Side-chain changes in a minibinder against immunity protein 50

A tryptophan sits midway along a beta strand of the target, immunity protein 50 of a polymorphic toxin system from Actinomycetes, and a 65-residue minibinder lies against that strand. Structures and binding effects alike are computed here, not measured.

Target sequence: MKYVDLDATIGAVSGVMSPLVYLERLPEFAGDLPEGARAFATDPGHYDFHGKWCVKDLKLARVLLEPGTEYRERGHLELMFRHNCFKHEEDLIIRYAGVLSLHWDGPANPFVIGDIGVVALDEVLPHDEGCSHEIACHNATISVITADLTATWIDAECDQKPSQPAV

Starting binder: GRLRIEIYIEIDGEDYPFFLDYDEDNVEEIQEFIEEIQSLLSSSPGKRVKLTIKFVDDDDDDDDD

Modelled complex:
């Protein structure tokens, strides 16, 4: 990551995940972001660690890469993240259009026990081909270079919430 | 021109580079190939993977028409 710091030192404390430098720089390049990426990166809830619309603590649940609808068209990627029941109320779907590249660094099967962990932080930056999106989980990294992305929060049911019995 | 799909897989330091031409006639072959890669990854429990998929303009597809 360029500005998001996954291992910041604040006073005597190390290993702090900090979006602060990114948030300071964001106004300088937000105008260079594609429209969907700009809306997502500049959402005031995006790095609100106490809010229900931040990416931190989401759980990756699906990766779907598809060819484009025309043979000169680049691929489409969909990432689906499940909510964390103690924080979020909705799942997150990110749809990338015009995908130039997808990079994964992590366990061979991300959906098995002992997997990638929850989302730590992400970073959206301008790119000559559109934008880049780097998503750091505690044991994996997903990196996408794409023409644009669209992030949508969708209603979710949490089976683990302490509520009424399943009646 | 057409797009090439370049796939680079490293499993515990062992490389598995692949190249597929992407066009209308081979979309089903691409999907079957992706399923084979998923099978390879599923058969590698406890291993660390670096996977890169690129959609690249094929220079050979820059036909001089």
């Amino acid at each position: 990551m360029k500005y998001v710091d996954l291992d910041a030192t604040i006073g005597a404390v190390s290993g702090v995940m900090s979006p602060l430098v990114y948030l300071e720089r964001l106004p300088e390049f937000a105008g260079d972001l594609p429209e969907g990426a700009r809306a997502f990166a500049t959402d005031p809830g995006h790095y609100d660690f106490h809010g229900k619309w931040c990416v931190k603590d989401l759980k990756l649940a699906r990766v779907l890469l598809e060819p484009g609808t025309e043979y000169r068209e680049r691929g489409h990627l969909e990432l689906m993240f499940r909510h964390n029941c103690f924080k979020h109320e909705e799942d997150l779907i990110i749809r990338y259009a015009g995908v130039l590249s997808l990079h994964w660094d992590g366990p061979a099967n991300p959906f098995v026990i002992g997997d990638i962990g929850v989302v730590a932080l992400d970073e959206v930056l301008p790119h000559d081909e559109g934008c880049s999106h780097e998503i750091a989980c505690h044991n994996a990294t997903i990196s996408v270079i794409t023409a644009d992305l669209t992030a949508t929060w969708i209603d979710a049911e949490c089976d683990q919430k302490p509520s009424q019995p399943a009646v | 021109g057409r797009l090439r799909i370049e796939i680079y897989i490293e499993i515990d330091g062992e490389d598995y580079p692949f190249f597929l031409d992407y066009d209308e006639d081979n979309v089903e072959e691409i999907q079957e190939f992706i399923e084979e890669i998923q099978s390879l990854l599923s058969s590698s429990p406890g291993k660390r993977v670096k996977l890169t998929i690129k959609f690249v303009d094929d220079d050979d597809d820059d036909d001089d028409d």

The binder's third strand pairs with the target's, making backbone hydrogen bonds from V49, L51, I53 and F55 to target G106, W104, L102 and L100, respectively. Just before that strand, binder K47 bonds backbone to backbone with target A108, while R48 forms a salt bridge with target D105. Elsewhere, binder L3 rests on target R72, and binder Y22 on target P67. All changes are in the binder, and each variant is made from and compared with the parent, the best design so far.

R48E with F55Y gives a far poorer predicted binder. In the parent, R48 pairs with target D105 and hydrogen-bonds to target N139, while F55 nestles among target L65, R74, G75 and V99. The variant cannot be placed reliably, so its contacts are unknown. An acid facing an aspartate and a hydroxyl in a largely nonpolar site are both plausible liabilities.

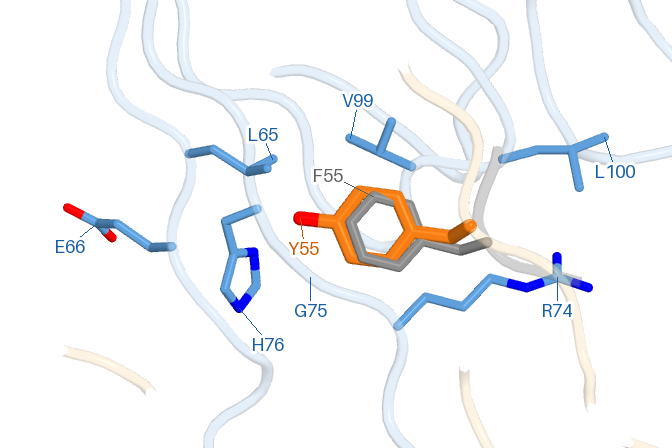
Binder F55Y near target L65, R74, G75 and V99, with the old side chain gray, the new one orange and target residues blue. Throughout, dashed lines are the polar contacts of just the one model drawn; the text follows the consensus of the predictions, so the two can differ.

With L3D and E24D, predicted binding is about the same, and the parent stays. On the first strand, L3 lies against target R72, whereas the aspartate only grazes the target from E70 to E73. Binder loop position 24 has no lasting contact in either form. The leucine's packing seems to contribute little in this parent.

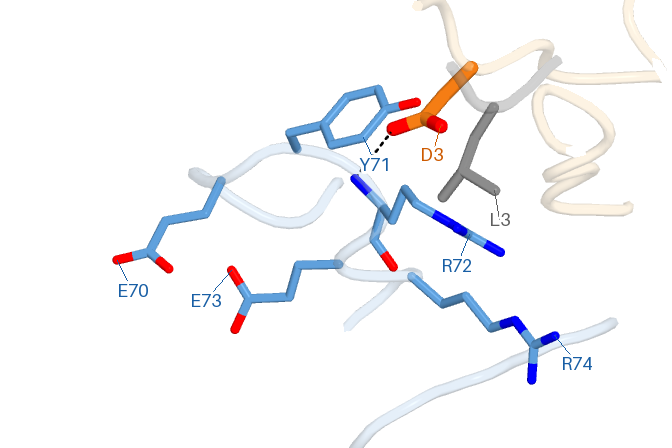
Binder L3D beside target residues E70 through R74.

The variant carrying D25E and V27A is neither a better nor a poorer predicted binder, and is set aside. Binder positions 25, in a loop, and 27, in the helix, hold no steady contact with the target before or after, which fits the outcome.

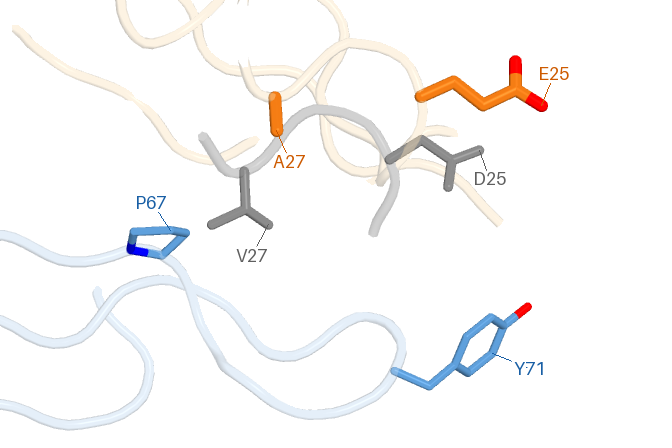
Binder V27A and D25E, with target P67 and Y71.

K47A plus T52A makes a poorer predicted binder. A52 still touches target H103 but lacks the hydroxyl that hydrogen-bonded to it, and A47 loses the backbone bond to target A108, only brushing target P107. The pose shifts, bringing binder I34 and I37 onto target F111 and binder L41 onto target N109. Meanwhile R48 loses a hydrogen bond to target N139, and V49 and K50 stop packing against target A108 and D105. Either change could be what unsettles the strand.

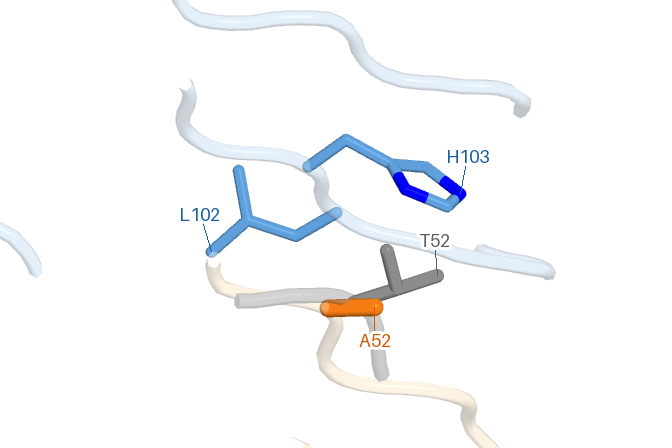
Binder T52A next to target L102 and H103.

S42D and I53V leave predicted binding essentially unchanged and are not kept. Valine, a branched residue well suited to strands, preserves both the packing of I53 against target L65 and its backbone pairing with target L102, so the missing carbon appears dispensable. Binder helix position 42 stays out of steady contact.

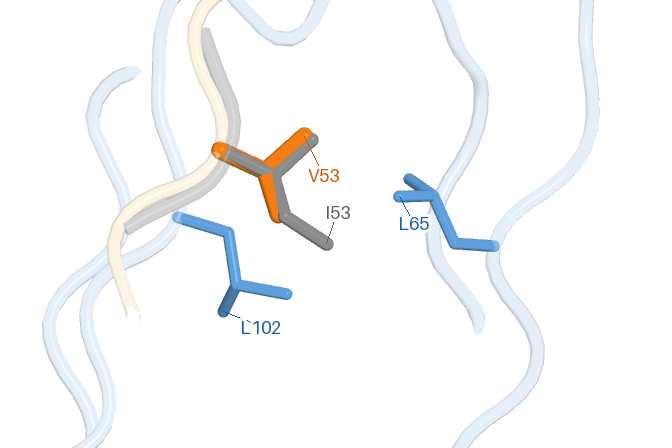
Binder I53V with target L65 and L102.

Combining Y22K with I53P produces a much poorer predicted binder. The parent has Y22 against target P67 and I53 paired with target L102, but the variant has no dependable pose. Proline lacks an amide hydrogen and fits badly within a paired strand, making it the likelier cause, although losing the aromatic ring of Y22 may also matter.

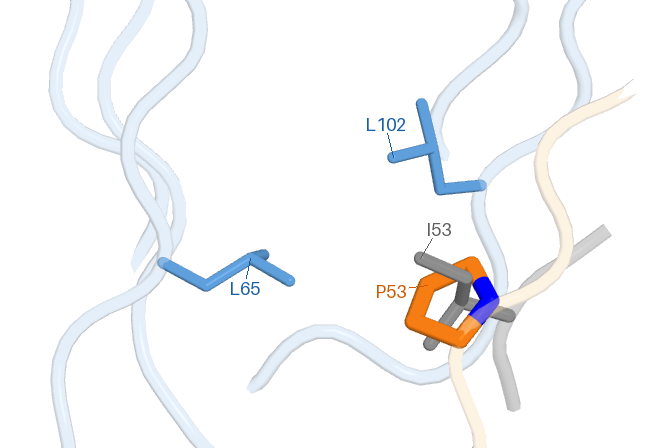
Binder I53P with target L65 and L102.

The D23E and F55Y variant is a poorer predicted binder. Binder loop position 23 has no stable contact either way, so suspicion falls on the tyrosine. It keeps the backbone bond to target L100 and the packing against target L65, G75 and V99, but its side chain now meets target L100 instead of R74. The added hydroxyl may be awkward to bury there.

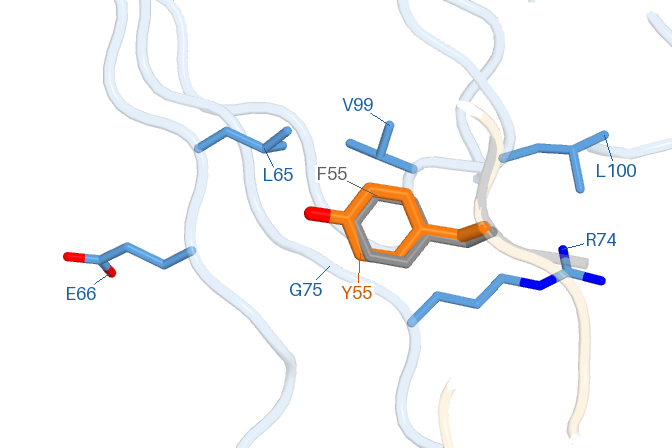
Binder F55Y among target L65, R74, G75, V99 and L100.

D23F with K54S yields a comparable predicted binder, and the parent is retained. Although binder position 54 is on the pairing strand, lysine and serine alike only skim target L100 and S101. F23 finds no steady partner, and a new contact between binder I30 and target P67 brings no evident gain.

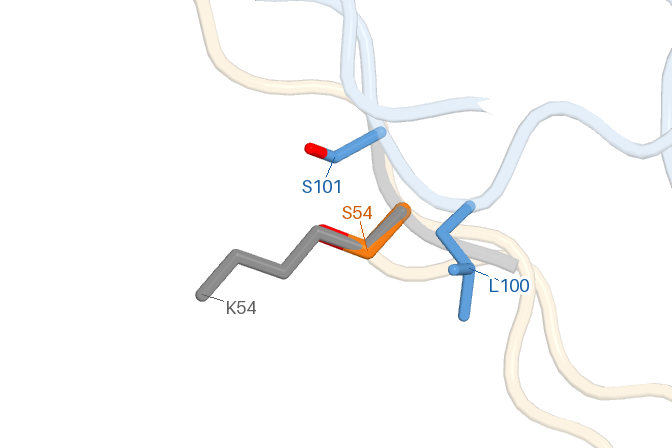
Binder K54S opposite target L100 and S101.

After G1A and L3T, predicted binding is level with the parent's, so neither is carried on. Binder residue 1 remains at the fringe of target R72. T3 replaces the leucine's packing against that arginine with a hydrogen bond to its backbone, apparently an even trade.

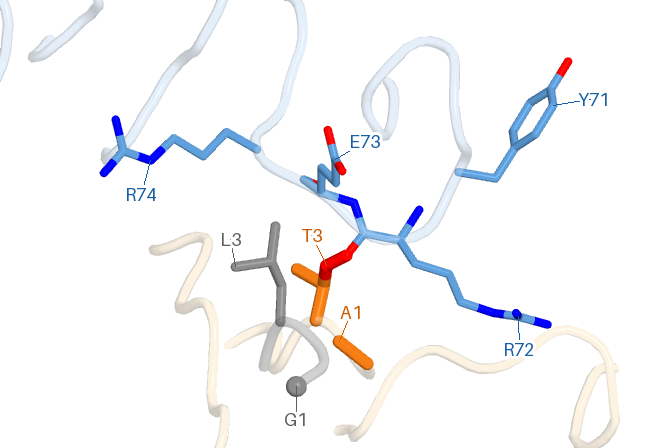
Binder L3T and G1A near target Y71 through R74.

V49A together with F55Q is a poorer predicted binder. In the parent, V49 rests on target A108 and F55 covers the patch around target L65 and V99, toward opposite ends of the paired strand. The variant's pose is too uncertain to read. Both changes remove hydrophobic surface, a likely cost that cannot be divided between them.

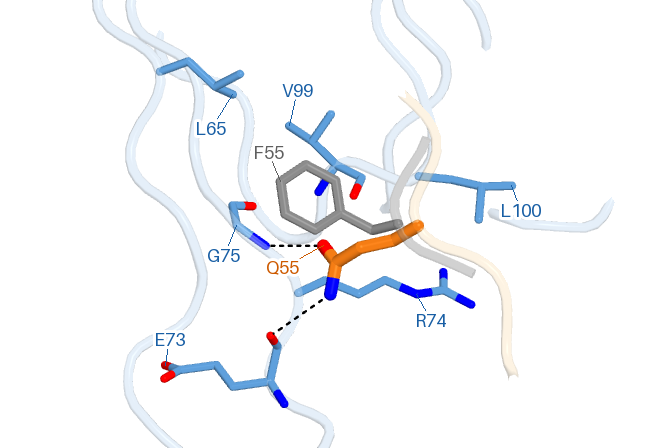
Binder F55Q among target L65, R74, G75, V99 and L100.

S44A and D57P give a better predicted binder, which becomes the parent. At the end of the third strand, D57 hardly reaches target R74, whereas proline packs against target E73. Binder L3 also gains contact with target P67. Helix position 44 only brushes target A108 in either form. The contacts suggest that proline helps, perhaps by stiffening the strand's end and removing a negative charge near a target glutamate, but it is not tested alone.

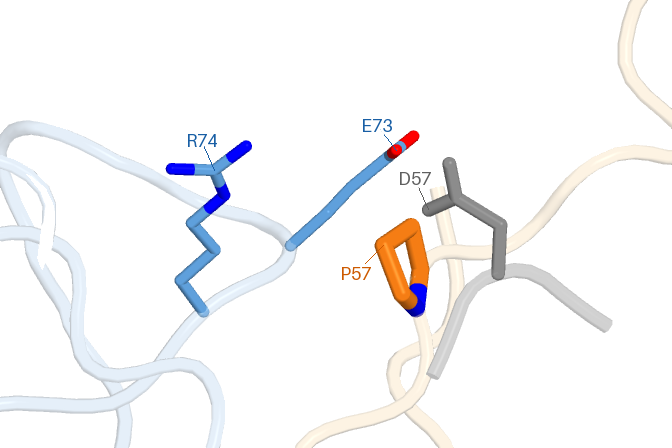
Binder D57P beside target E73 and R74.

Adding K50S and L51M makes a better predicted binder, and both carry forward. M51 retains the leucine's backbone hydrogen bonds to target H103 and W104 and still lies against the tryptophan. S50 gives up the lysine's packing on target D105 and only lightly meets target H103 and W104. Flexible methionine may fit the indole ring more closely, but no new contact explains the gain.

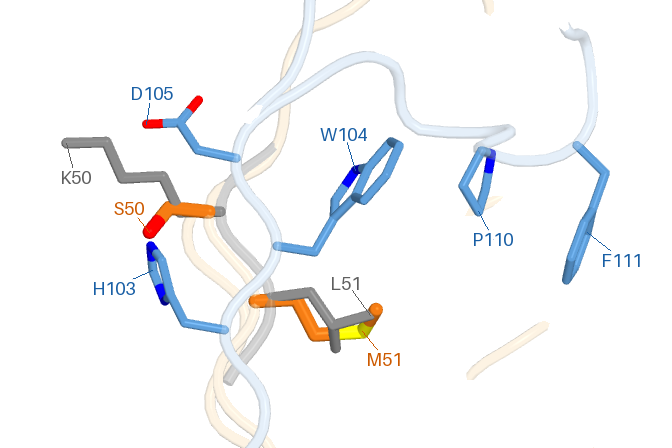
Binder L51M and K50S with target H103, W104, D105, P110 and F111.

L41E with M51I turns out a far poorer predicted binder. I51 keeps its backbone pairing with target W104 but loses the packing against it, along with the hydrogen bond to target H103. Binder L3 also leaves target P67, and F55 leaves target E66. In the helix, E41 gains packing on target A108, which leucine scarcely reached, and a hydrogen bond to target N109. Isoleucine's branch near the backbone may keep it off the tryptophan, though partly burying the new glutamate could also be costly.

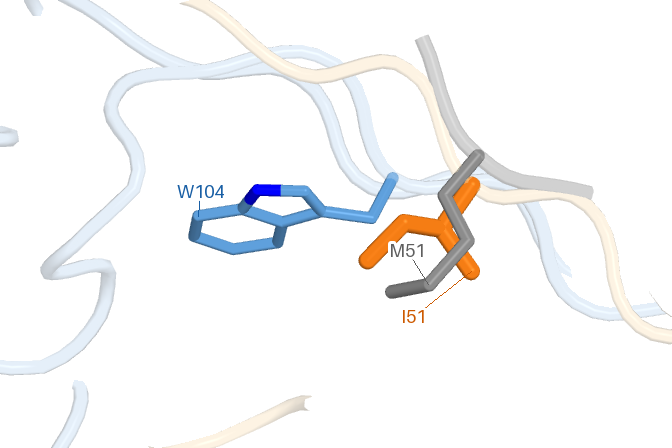
Binder M51I beside target W104.

The loop changes E24P and P45E make a better predicted binder, the new parent. P24, like the glutamate before it, has no steady target contact, and E45 just grazes target A108, where proline had no lasting contact. These contacts do not account for the improvement. An effect on loop shape or flexibility is possible.

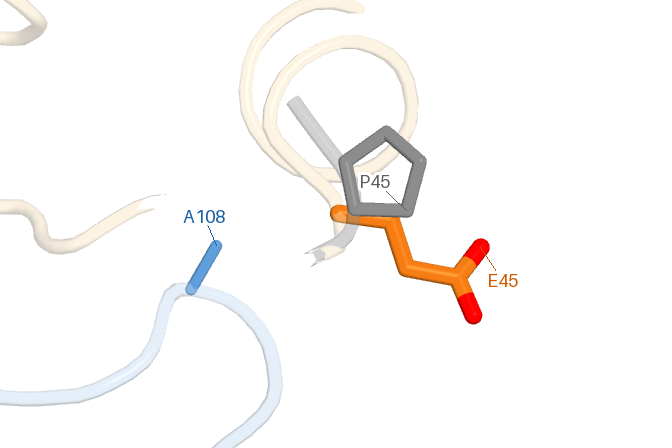
Binder P45E near target A108.

With K47E and S50A, the variant is a poorer predicted binder. E47 keeps the backbone bond to target A108, and A50 sits as loosely by target H103, W104 and D105 as serine does. Farther away, binder L3 trades target P67, Y71 and R74 for target G68 and E73, and binder Y22 gains a hydrogen bond to the backbone of target G68. The charge reversal or this rearrangement may be responsible, but the local contacts offer no explanation.

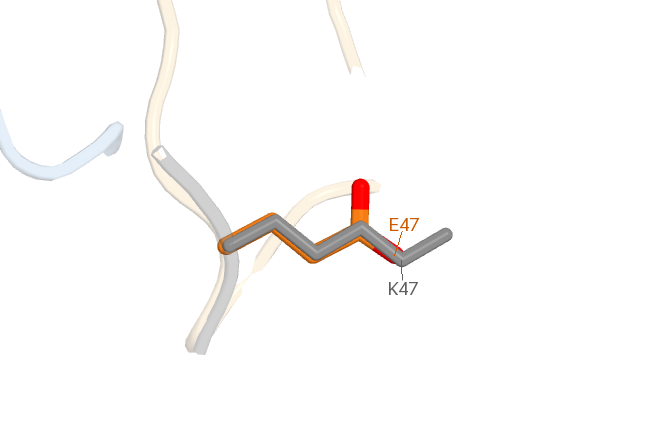
Binder K47E, with no target residue near enough to draw.

I11V and D65N make no appreciable difference to predicted binding, and the parent stands. Both are conservative changes, one in the binder's first strand and one at the tip of its acidic tail, and neither position engages the target steadily before or after.

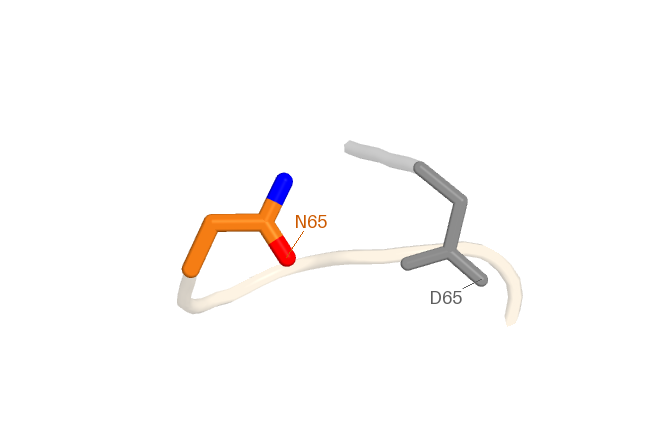
Binder D65N, with the old binder laid onto the new pose and no target residue near enough to draw.

Pairing I5V with R48E results in a far poorer predicted binder. On the first strand, V5 keeps the isoleucine's contact with target P67. E48, however, loses the arginine's salt bridge to target D105, its packing on target G106 and its hydrogen bonds to target N139. Binder K47 loses its backbone bond to target A108, L3 and P57 leave target Y71, and the binder's helix gains contacts with target P110 and F111. Charge reversal opposite the aspartate is the likely cause, consistent with the earlier R48E variant, although neither isolates it.

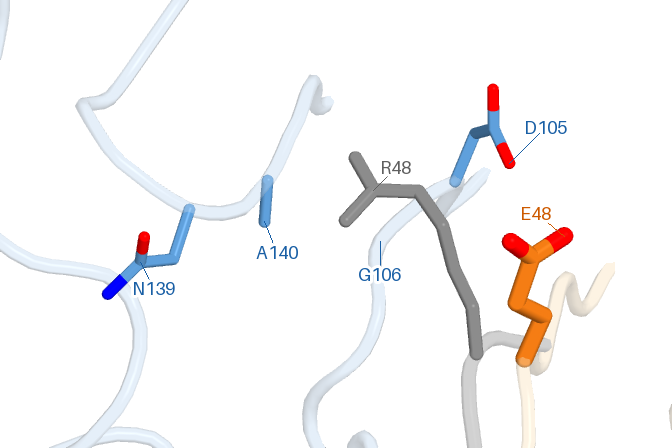
Binder R48E with target D105, G106, N139 and A140.

The best design overall carries E24P, S44A, P45E, K50S, L51M and D57P. It is a far better predicted binder than the starting design, and its interface is modelled with confidence.

Final binder: GRLRIEIYIEIDGEDYPFFLDYDPDNVEEIQEFIEEIQSLLSSAEGKRVSMTIKFVPDDDDDDDD

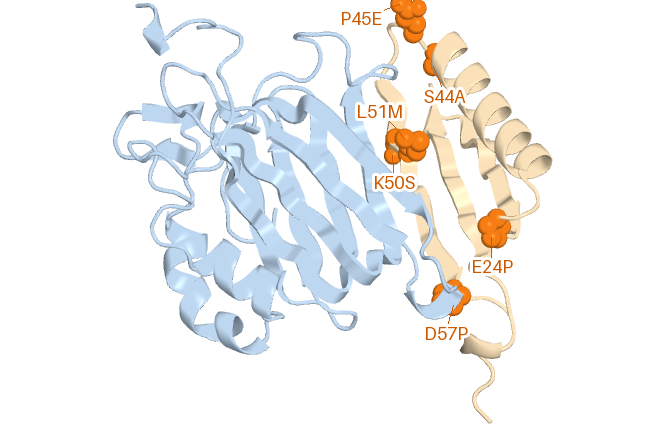
The final complex, with the target pale blue, the binder pale orange and side chains that differ from the start as orange spheres.

Against this target, the predictions favor a binder strand that pairs along target L100 to A108, through the backbone of binder positions 47, 49, 51, 53 and 55. Because the changes come in pairs, individual side-chain preferences are inferences. The favored binder has arginine at 48 for target D105 and N139, valine at 49 against target A108, and threonine at 52 to hydrogen-bond with target H103. It also has a hydrophobic residue at 51 that reaches target W104, methionine in the best design, isoleucine or valine at 53 over target L65, and phenylalanine at 55 among target L65, R74 and G75. Beyond the paired stretch, binder P57 meets target Y71 and R74, while binder L3, I5 and Y22 gather around target P67, with position 3 tolerating polar replacements in the starting design.

The predictions disfavor binders with glutamate at 48 or proline at 53, and those with isoleucine at 51 alongside glutamate at 41. Variants with tyrosine or glutamine at 55, alanine at 49 or 52, or a replacement for K47 also fare worse. Most changes away from the interface leave predicted binding where it is, so the features to preserve are the paired backbone, the arginine at one end and the hydrophobic side chains along it.